The site on this thioredoxin domain-containing protein from Candidatus Woesebacteria poses a problem of mixed chemistry. Its loops present amide and hydroxyl side chains among hydrophobic ones, and a neighbouring helix sets an acidic group beside a small nonpolar patch. A binder has to cover the nonpolar surface while finding partners for the polar groups it takes away from water.

The target sequence: MNTPTVENASVAIDLTSEDHIEGKQEAAVTLIEYGDFQCPACAAYYPLIKQLHGDFPDNLKVVFRHYPLTQIHKNAHPAARSAEAANLQGKFWEMHDKLYEQQEEWSNLGDPKDKFVEYADSIGLDKDKFLEDYDSQTVKDRIAVDITSGDRLGVNATPTFYLDGVKLSSVKSYQEFKDMVIREIQSKASQ

The starting antibody Fv: VH: QVQLVQSGAEVKKPGSSVKVSCKASGYTFTDYTIHWVRQAPGQGLEWMGVIYFYDGDTDYNQRFKGRVTITADESTSTAYMELSSLRSEDTAVYYCARGFGSSSAMDYWGQGTLVTVSS VL: DIVMTQTPLSLSVTPGQPASISCRSSRSLLDDNGFNYLHWYLQKPGQSPQLLIYKVDNLNIGVPDRFSGSGSGTDFTLKISRVEAEDVGVYYCSQSVETPRTFGQGTKLEIK

The two are predicted to dock like this:
Amino acid sequence: MNTPTVENASVAIDLTSEDHIEGKQEAAVTLIEYGDFQCPACAAYYPLIKQLHGDFPDNLKVVFRHYPLTQIHKNAHPAARSAEAANLQGKFWEMHDKLYEQQEEWSNLGDPKDKFVEYADSIGLDKDKFLEDYDSQTVKDRIAVDITSGDRLGVNATPTFYLDGVKLSSVKSYQEFKDMVIREIQSKASQ
Amino acid sequence: QVQLVQSGAEVKKPGSSVKVSCKASGYTFTDYTIHWVRQAPGQGLEWMGVIYFYDGDTDYNQRFKGRVTITADESTSTAYMELSSLRSEDTAVYYCARGFGSSSAMDYWGQGTLVTVSS
Amino acid sequence: DIVMTQTPLSLSVTPGQPASISCRSSRSLLDDNGFNYLHWYLQKPGQSPQLLIYKVDNLNIGVPDRFSGSGSGTDFTLKISRVEAEDVGVYYCSQSVETPRTFGQGTKLEIK
């Protein structure tokens, strides 16, 4: 993927009803993350993104899209499947959060399935349904949709962030993230 | 205008080491992977290894076990490949290439660096 | 290691005519993400390789649509609908589903 130029960096990224959105649907500012649950950098940004949403609960919505780097993260796709299986029971974000918070528990396992079942139980999911959905084509297809959208945008690494269609360069601090969101809120208010 | 510009040709004696550089420009260096691929005279392509900048991890072709080291310097946007204990069969053109997407297909390649190993 | 076998090893094609190159892998190239990680590269005389097609059938930026790819599992095909003089070179298929990444032995395309 090419780095966007300053004046033509914004791209149209259409959200669908299947996107995983945290926050108010009508929030004016959208932050999209292409993420990998096994990625250490994604886990490091996770608390910053939670804080960011908490600071702008009415103006910012956060979208998570899967981009598992299966070439180096052997448990990334299994983790994505566990989040989508949880989604089929209405608890995508609870599993999303558990996966990042407990990343060290499951990252180096040969087969993390039993650990993910443990997490499913801990957030109140039906275990039998979770296991059935975990290996289902429905869940695998849902992940592939996000990967295809990321490939189309030239996503190559995780995390990759888009703020209102503008791909963010390496963001070094929470304050830098916050300032970008404030600028977008102000820009939207003047429209 | 993604570019990968490699260091110049080298002539080495058997048993020595070579370190080839690959300077990237025109994109955010740490958003992509860098692969190393070599091509012996008149032969096909042979993958040597890859470096992932977002976590600094590497992965190597076991054929080169213990002889290849891939590193990077983010501040200069430069990747390096060092091949030690050189043999005459290591005479080849060495390429760096940028990997993109979930499959890490190699979309931009350096110009190649000829390394000749002879006594 | 996954062995990649290309056929034919050389082609001589009249300009304007189609060409087809087969690539066969010793194991399936289907990744956990649900895609076949099979790519095609062209090395023109005296040049570095260039990416033509990634993940079987996705054209790289700037590659003309007379190039296409197909296949799944272990059998893949590159097609050129109308060969042009600029298509001369050696074509390589490659897999990225596991380490080490491996290449086919190459197919040399010539005009005539």

All structures and binding effects described here come from computation, and none is an experimental finding. Numbering runs sequentially along each chain. Binder residues are marked heavy or light, and unmarked residues belong to the target.

At the start, the heavy chain lies against Tyr67, Leu69, Ile72, Asn156 and Ala157. The light chain meets Thr70, Gln71 and His77, covers Ala144 and Ile147, and pairs light Lys55 with Asp151. Each step is made on the template, the best design so far, and is compared with it.

The first step puts phenylalanine in place of heavy Tyr32 in CDR-H1, which rests against Asn156, and isoleucine in place of heavy Arg98 in CDR-H3, which has no lasting target contact. The variant ranks lower, and the model cannot place it reliably. The lost hydroxyl may matter beside an amide, or the arginine may support its loop, but the two effects cannot be separated.

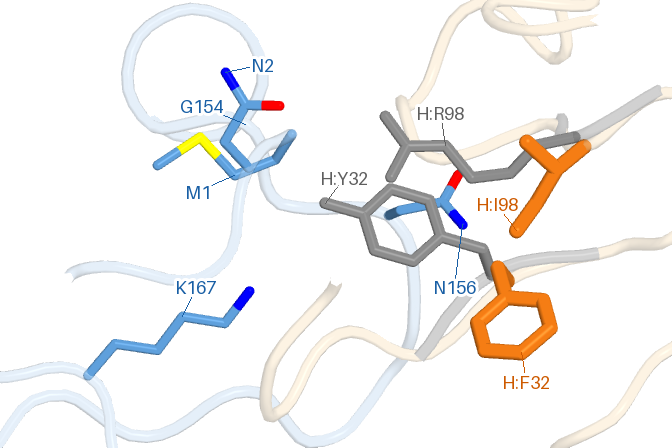
Heavy Phe32 and Ile98 overlaid on the earlier pose near Gly154, Asn156 and Lys167, with old side chains in gray, new ones in orange and target residues in blue. These views use one predicted model apiece and draw its polar contacts as dashes; the description keeps to bonds found in a majority of the models.

Next come leucine in place of heavy Tyr52 in CDR-H2 and asparagine in place of light Tyr37 in CDR-L1. These tyrosines lie against Ile72 and Gln71, respectively. Predicted binding is much weaker, and no trustworthy pose emerges. Removing both rings probably leaves this target loop poorly enclosed, though neither substitution can be blamed alone.

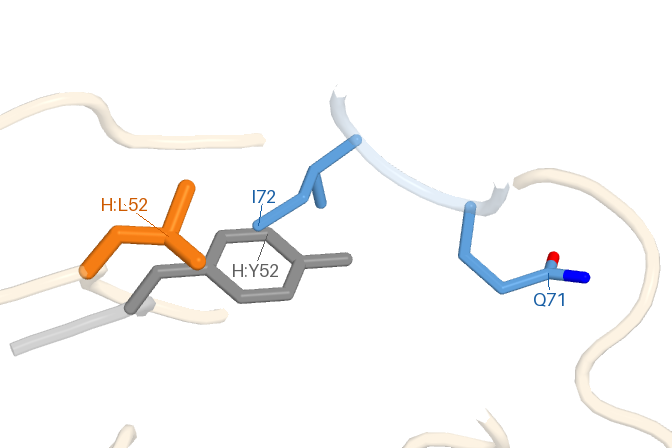
Leucine in place of heavy Tyr52, with Gln71 and Ile72.

In CDR-L3, the next step tries tyrosine in place of light Arg101, which only grazes Gln71. This design ranks higher and becomes the template. The tyrosine settles against Gln71, and its flat, uncharged ring likely offers the glutamine a better surface than a flexible, charged chain does.

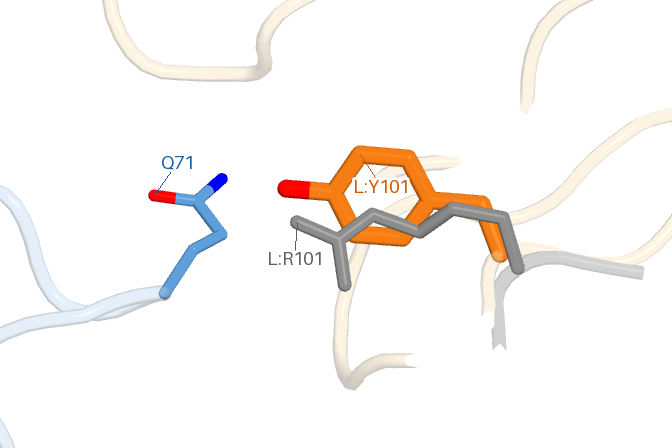
Tyrosine in place of light Arg101, beside Gln71.

The same loop then receives threonine in place of light Ser96, whose backbone hydrogen-bonds to Gln71. Predicted binding is weaker, so the serine stays. Threonine keeps only a faint contact with Gln71, suggesting that even an added methyl group disturbs the local fit.

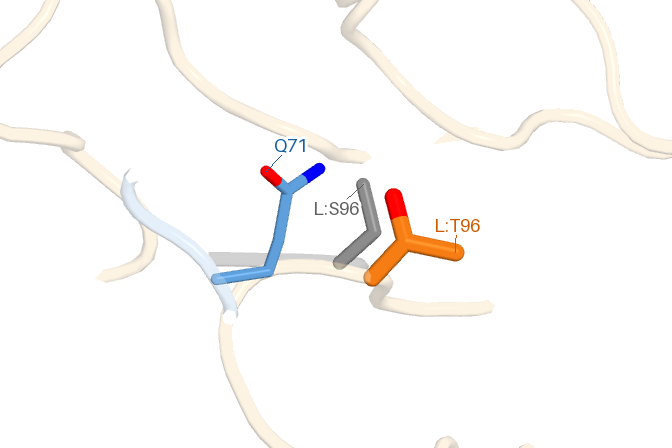
Threonine in place of light Ser96, beside Gln71.

The following step puts arginine in place of heavy Ser102 and aspartate in place of heavy Ser104, both in CDR-H3. Heavy Ser102 rests on Tyr67 and makes backbone hydrogen bonds to Tyr67, Gln71 and Asp151, while heavy Ser104 just brushes Gln71. The pair ranks far lower, with no dependable pose. Added bulk and charge may be hard to accommodate so close to the target, although either residue could be responsible.

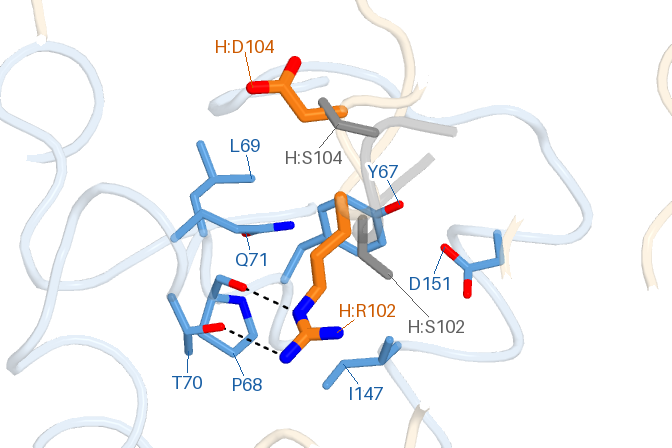
Heavy Arg102 and Asp104, with the Tyr67 to Gln71 stretch, Ile147 and Asp151.

Another step combines isoleucine in place of that same heavy Ser102 with serine in place of light Tyr37, the ring against Gln71. The result ranks lower. Isoleucine touches Tyr67, Pro68 and Ile147 and keeps the backbone bond to Tyr67, but the bonds to Gln71 and Asp151 are gone. Light Ser37 makes no lasting contact, and light Asp31 loses its hydrogen bond to Thr70. The added nonpolar contact apparently fails to repay the combined losses.

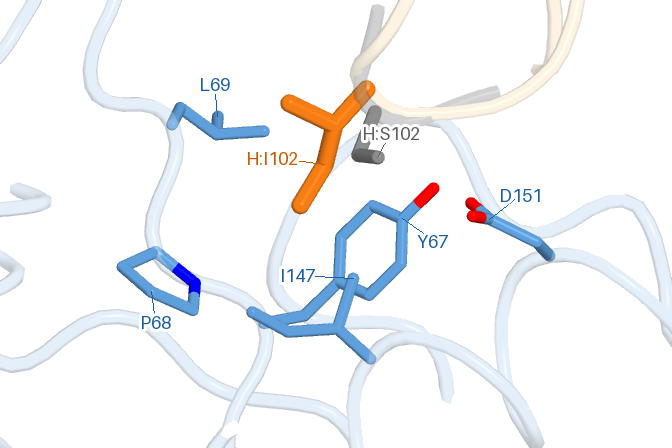
Isoleucine in place of heavy Ser102, among Tyr67, Pro68, Leu69, Ile147 and Asp151.

CDR-L1 next takes histidine in place of light Asp32, which lies against His77 and hydrogen-bonds to it through the backbone. Predicted binding is much weaker. With no reliable pose, the reason is uncertain, but a small carboxylate may suit the neighbouring histidine better than another imidazole ring.

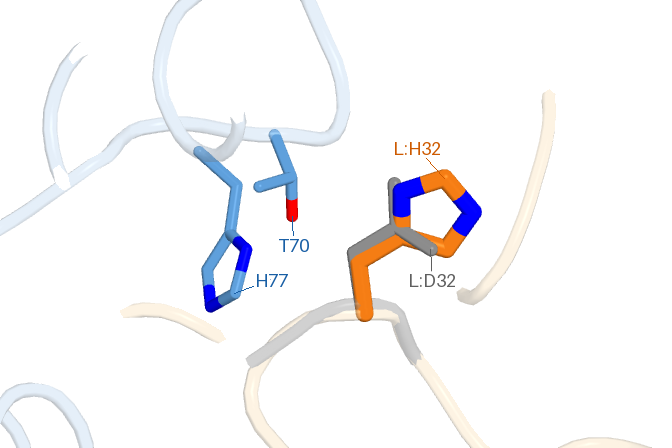
Histidine in place of light Asp32, near Thr70 and His77.

The next step places serine in place of heavy Asp31 in CDR-H1 and serine in place of light Asp57 in CDR-L2. The heavy aspartate has a salt bridge with Lys167 and a backbone hydrogen bond to Asn156, whereas the light one has no regular target contact. The design ranks far higher, and both serines enter the template.

The pose shifts. Heavy Ser31 now sits against Ala157 and hydrogen-bonds to the backbone of Thr158, heavy Tyr32 reaches Ala157, and heavy Gly101 forms a backbone-to-backbone bond with Gln71. Heavy Ser102 gives up its backbone bonds to Tyr67 and Gln71, and light Asp31 its bond to Thr70. A small neutral residue may let CDR-H1 seat more closely, which could be worth more than the salt bridge. Light Ser57 still makes no lasting contact, but removing a negative charge from the loop that faces Asp151 could also help, so the credit belongs to the pair.

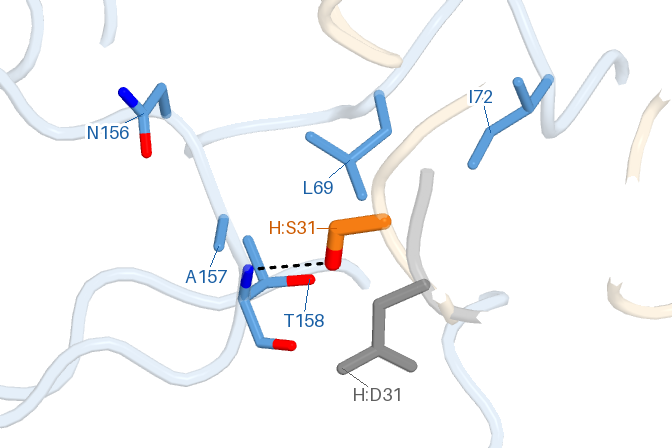
Serine in place of heavy Asp31, with the old binder overlaid on the new pose near Leu69, Ile72, Asn156, Ala157 and Thr158.

On this template comes phenylalanine in place of light Ser96, which now makes only slight contact with Gln71. The variant ranks far lower and cannot be placed with confidence. Taken with the threonine result, this suggests that there is little room here, perhaps within the antibody itself.

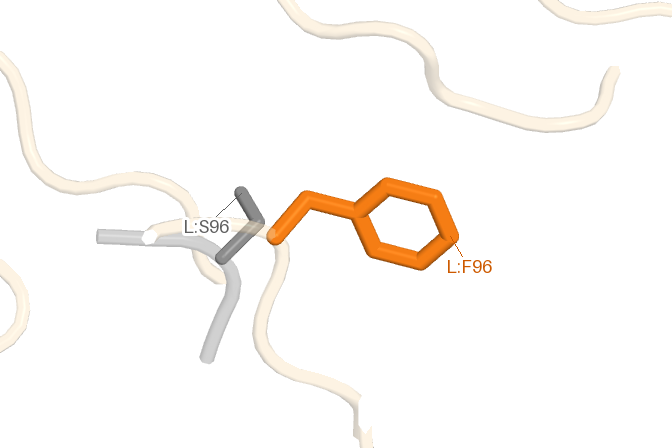
Phenylalanine in place of light Ser96, with no target residue near enough to be drawn.

Then comes glutamate in place of heavy Gly101, the CDR-H3 residue whose backbone bonds to that of Gln71. Predicted binding is much weaker. The pose moves so that the glutamate lies against Leu69, and it and heavy Ser102 bond to the backbone of Asn156. The glycine's link to Gln71 disappears, as do the contact of heavy Tyr32 with Ala157 and a hydrogen bond from light Tyr101 to Gln71. A side chain here seems to displace the loop, and a charge is a poor match for leucine.

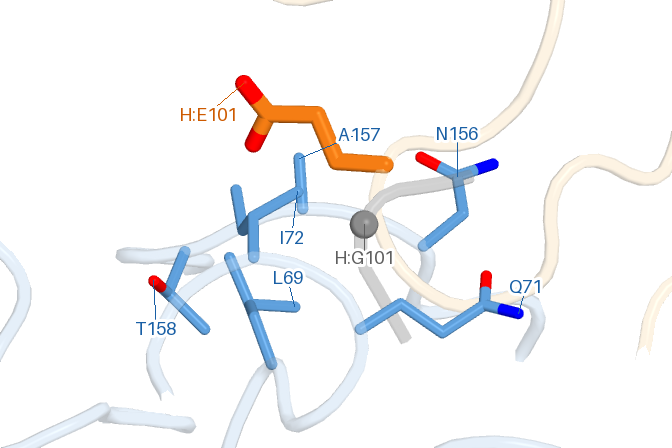
Glutamate in place of heavy Gly101, with Leu69, Gln71, Ile72 and Asn156 to Thr158.

One position earlier, a step tries asparagine in place of heavy Phe100, which rests against Asn156. The ranking is essentially unchanged, and the template keeps phenylalanine. The asparagine hydrogen-bonds to the backbone of Asn156, and light Tyr54, a framework residue, gains a bond to the backbone of Asp151. These polar contacts seem roughly to offset the loss of the ring.

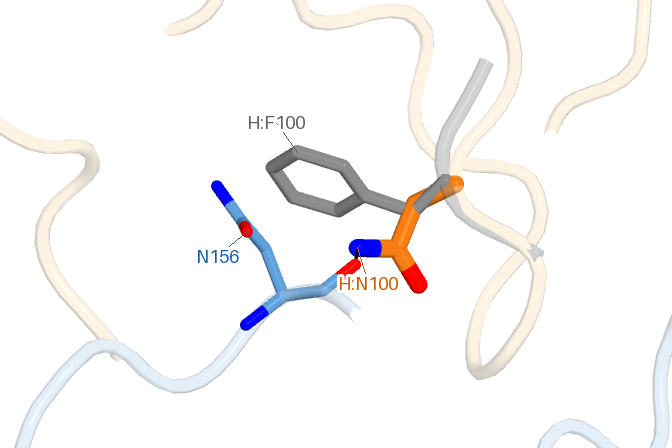
Asparagine in place of heavy Phe100, beside Asn156.

In CDR-L2, the next substitution is isoleucine in place of light Asn58, which lies against Asp151. It ranks far lower. Isoleucine still touches Asp151, and heavy Ser102 even gains a hydrogen bond to Tyr67, so the contacts alone do not explain the drop. One possibility is that a hydrocarbon side chain shields the carboxylate from water without offering it a polar partner.

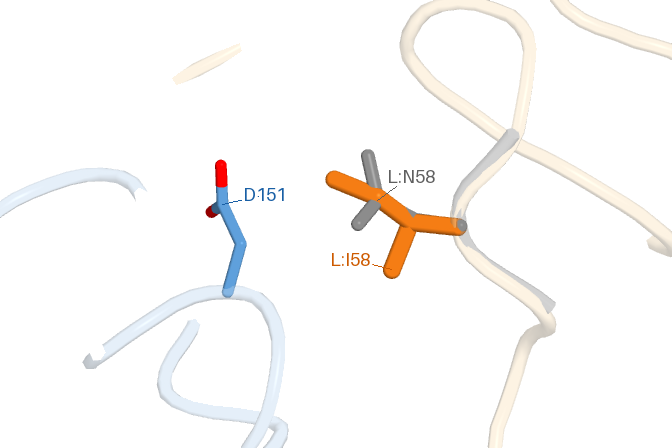
Isoleucine in place of light Asn58, beside Asp151.

Another step puts glutamine in place of heavy Phe100, the ring against Asn156. Predicted binding is stronger, and this becomes the template. Glutamine keeps the contact with Asn156, heavy Ser102 gains a hydrogen bond to Tyr67 and a backbone bond to Thr70, and light Tyr54 bonds to the backbone of Asp151. Since asparagine brings no gain, polarity alone is not the explanation. The longer amide may combine enough reach to lie along Asn156 with a shape that lets CDR-H3 settle.

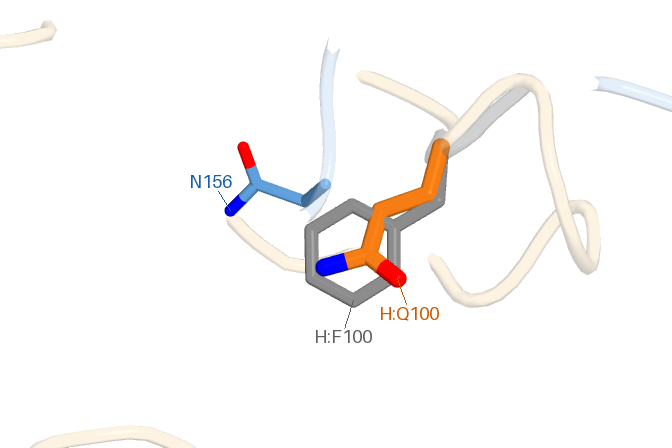
Glutamine in place of heavy Phe100, beside Asn156.

The next step pairs glutamine in place of heavy Arg98, now marginally in contact with Asn156, with serine in place of heavy Gly101, which is backbone-bonded to Gln71. The design ranks far lower. The serine preserves that bond and touches Leu69 and Ile72, while heavy Gln98 has no lasting contact. Heavy Ser31 loses Ala157 and Thr158, and heavy Tyr32 loses a hydrogen bond to Asn156. Either substitution could be unseating CDR-H1.

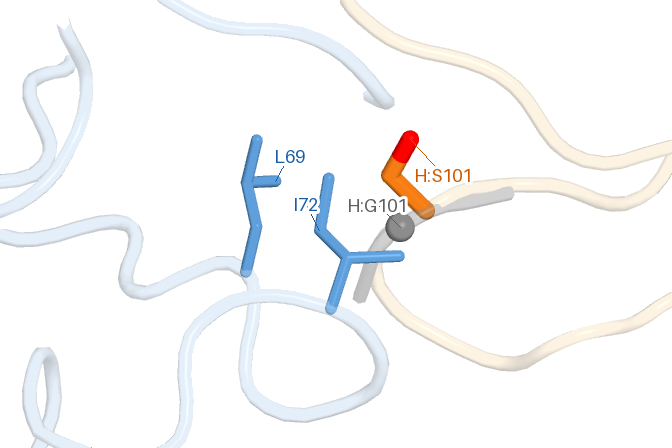
Serine in place of heavy Gly101, next to Leu69 and Ile72.

A single substitution follows, glutamine in place of heavy Gly101, the backbone partner of Gln71. Predicted binding is much weaker. The glutamine meets Leu69 and Ile72, and heavy Tyr54 gains contact with Ile72, but the backbone bond to Gln71 is lost. Heavy Ser31 again comes away from Ala157 and Thr158, and heavy Ser102 from Thr70. Because a neutral side chain fares poorly as well, the likelier constraint is space or backbone geometry rather than charge alone.

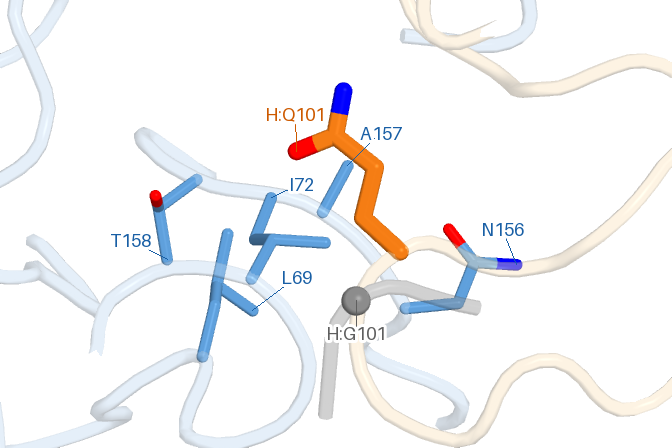
Glutamine in place of heavy Gly101, with Leu69, Ile72 and Asn156 to Thr158.

The best design overall carries heavy Ser31, heavy Gln100, light Ser57 and light Tyr101. It ranks far higher than the start, and its interface is predicted with confidence.

Its sequence: VH: QVQLVQSGAEVKKPGSSVKVSCKASGYTFTSYTIHWVRQAPGQGLEWMGVIYFYDGDTDYNQRFKGRVTITADESTSTAYMELSSLRSEDTAVYYCARGQGSSSAMDYWGQGTLVTVSS VL: DIVMTQTPLSLSVTPGQPASISCRSSRSLLDDNGFNYLHWYLQKPGQSPQLLIYKVSNLNIGVPDRFSGSGSGTDFTLKISRVEAEDVGVYYCSQSVETPYTFGQGTKLEIK

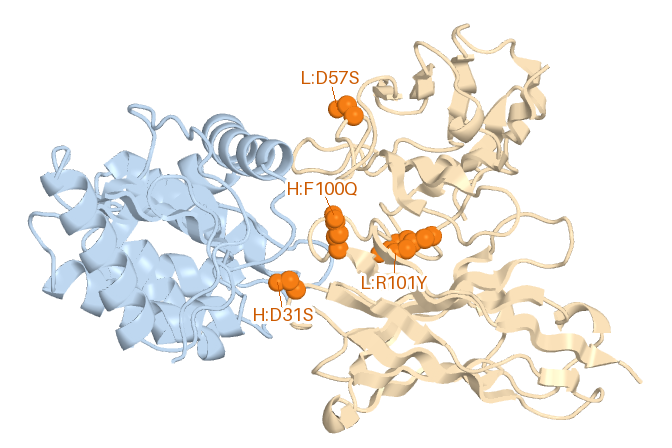
The final complex, with the target in pale blue, the binder in pale orange and the side chains that differ from the start as orange spheres.

The predictions favor a binder that encloses Thr70, Gln71 and Ile72 with tyrosines and small residues. Heavy Tyr52, light Tyr37 and light Tyr101 supply both ring surface and hydrogen bonds, while heavy Gly101, Ser102 and Ser104 bring CDR-H3 close to this loop, with heavy Ser102 also engaging Tyr67. Along Asn156 to Thr158, the favored partners are neutral and able to hydrogen-bond: heavy Ser31, Tyr32 and Gln100. On the helix, light Phe35 covers Ala144 and Ile147, and Asp151 is met by the positive light Lys55 and the polar light Tyr54 and Asn58. Light Asn33 pairs with His77. Several of these positions are untested or changed only in pairs, so their roles rest largely on the modelled contacts.

The predictions disfavor a side chain at heavy position 101, enlarging light Ser96, a hydrophobic residue at light position 58 and, at least in the earlier pose, histidine at light position 32. Paired substitutions also counsel caution about replacing heavy Arg98, enlarging the CDR-H3 serines or shrinking the tyrosines around Gln71. Added contacts are a poor guide here when they come at the cost of the close polar fit to the target's loops.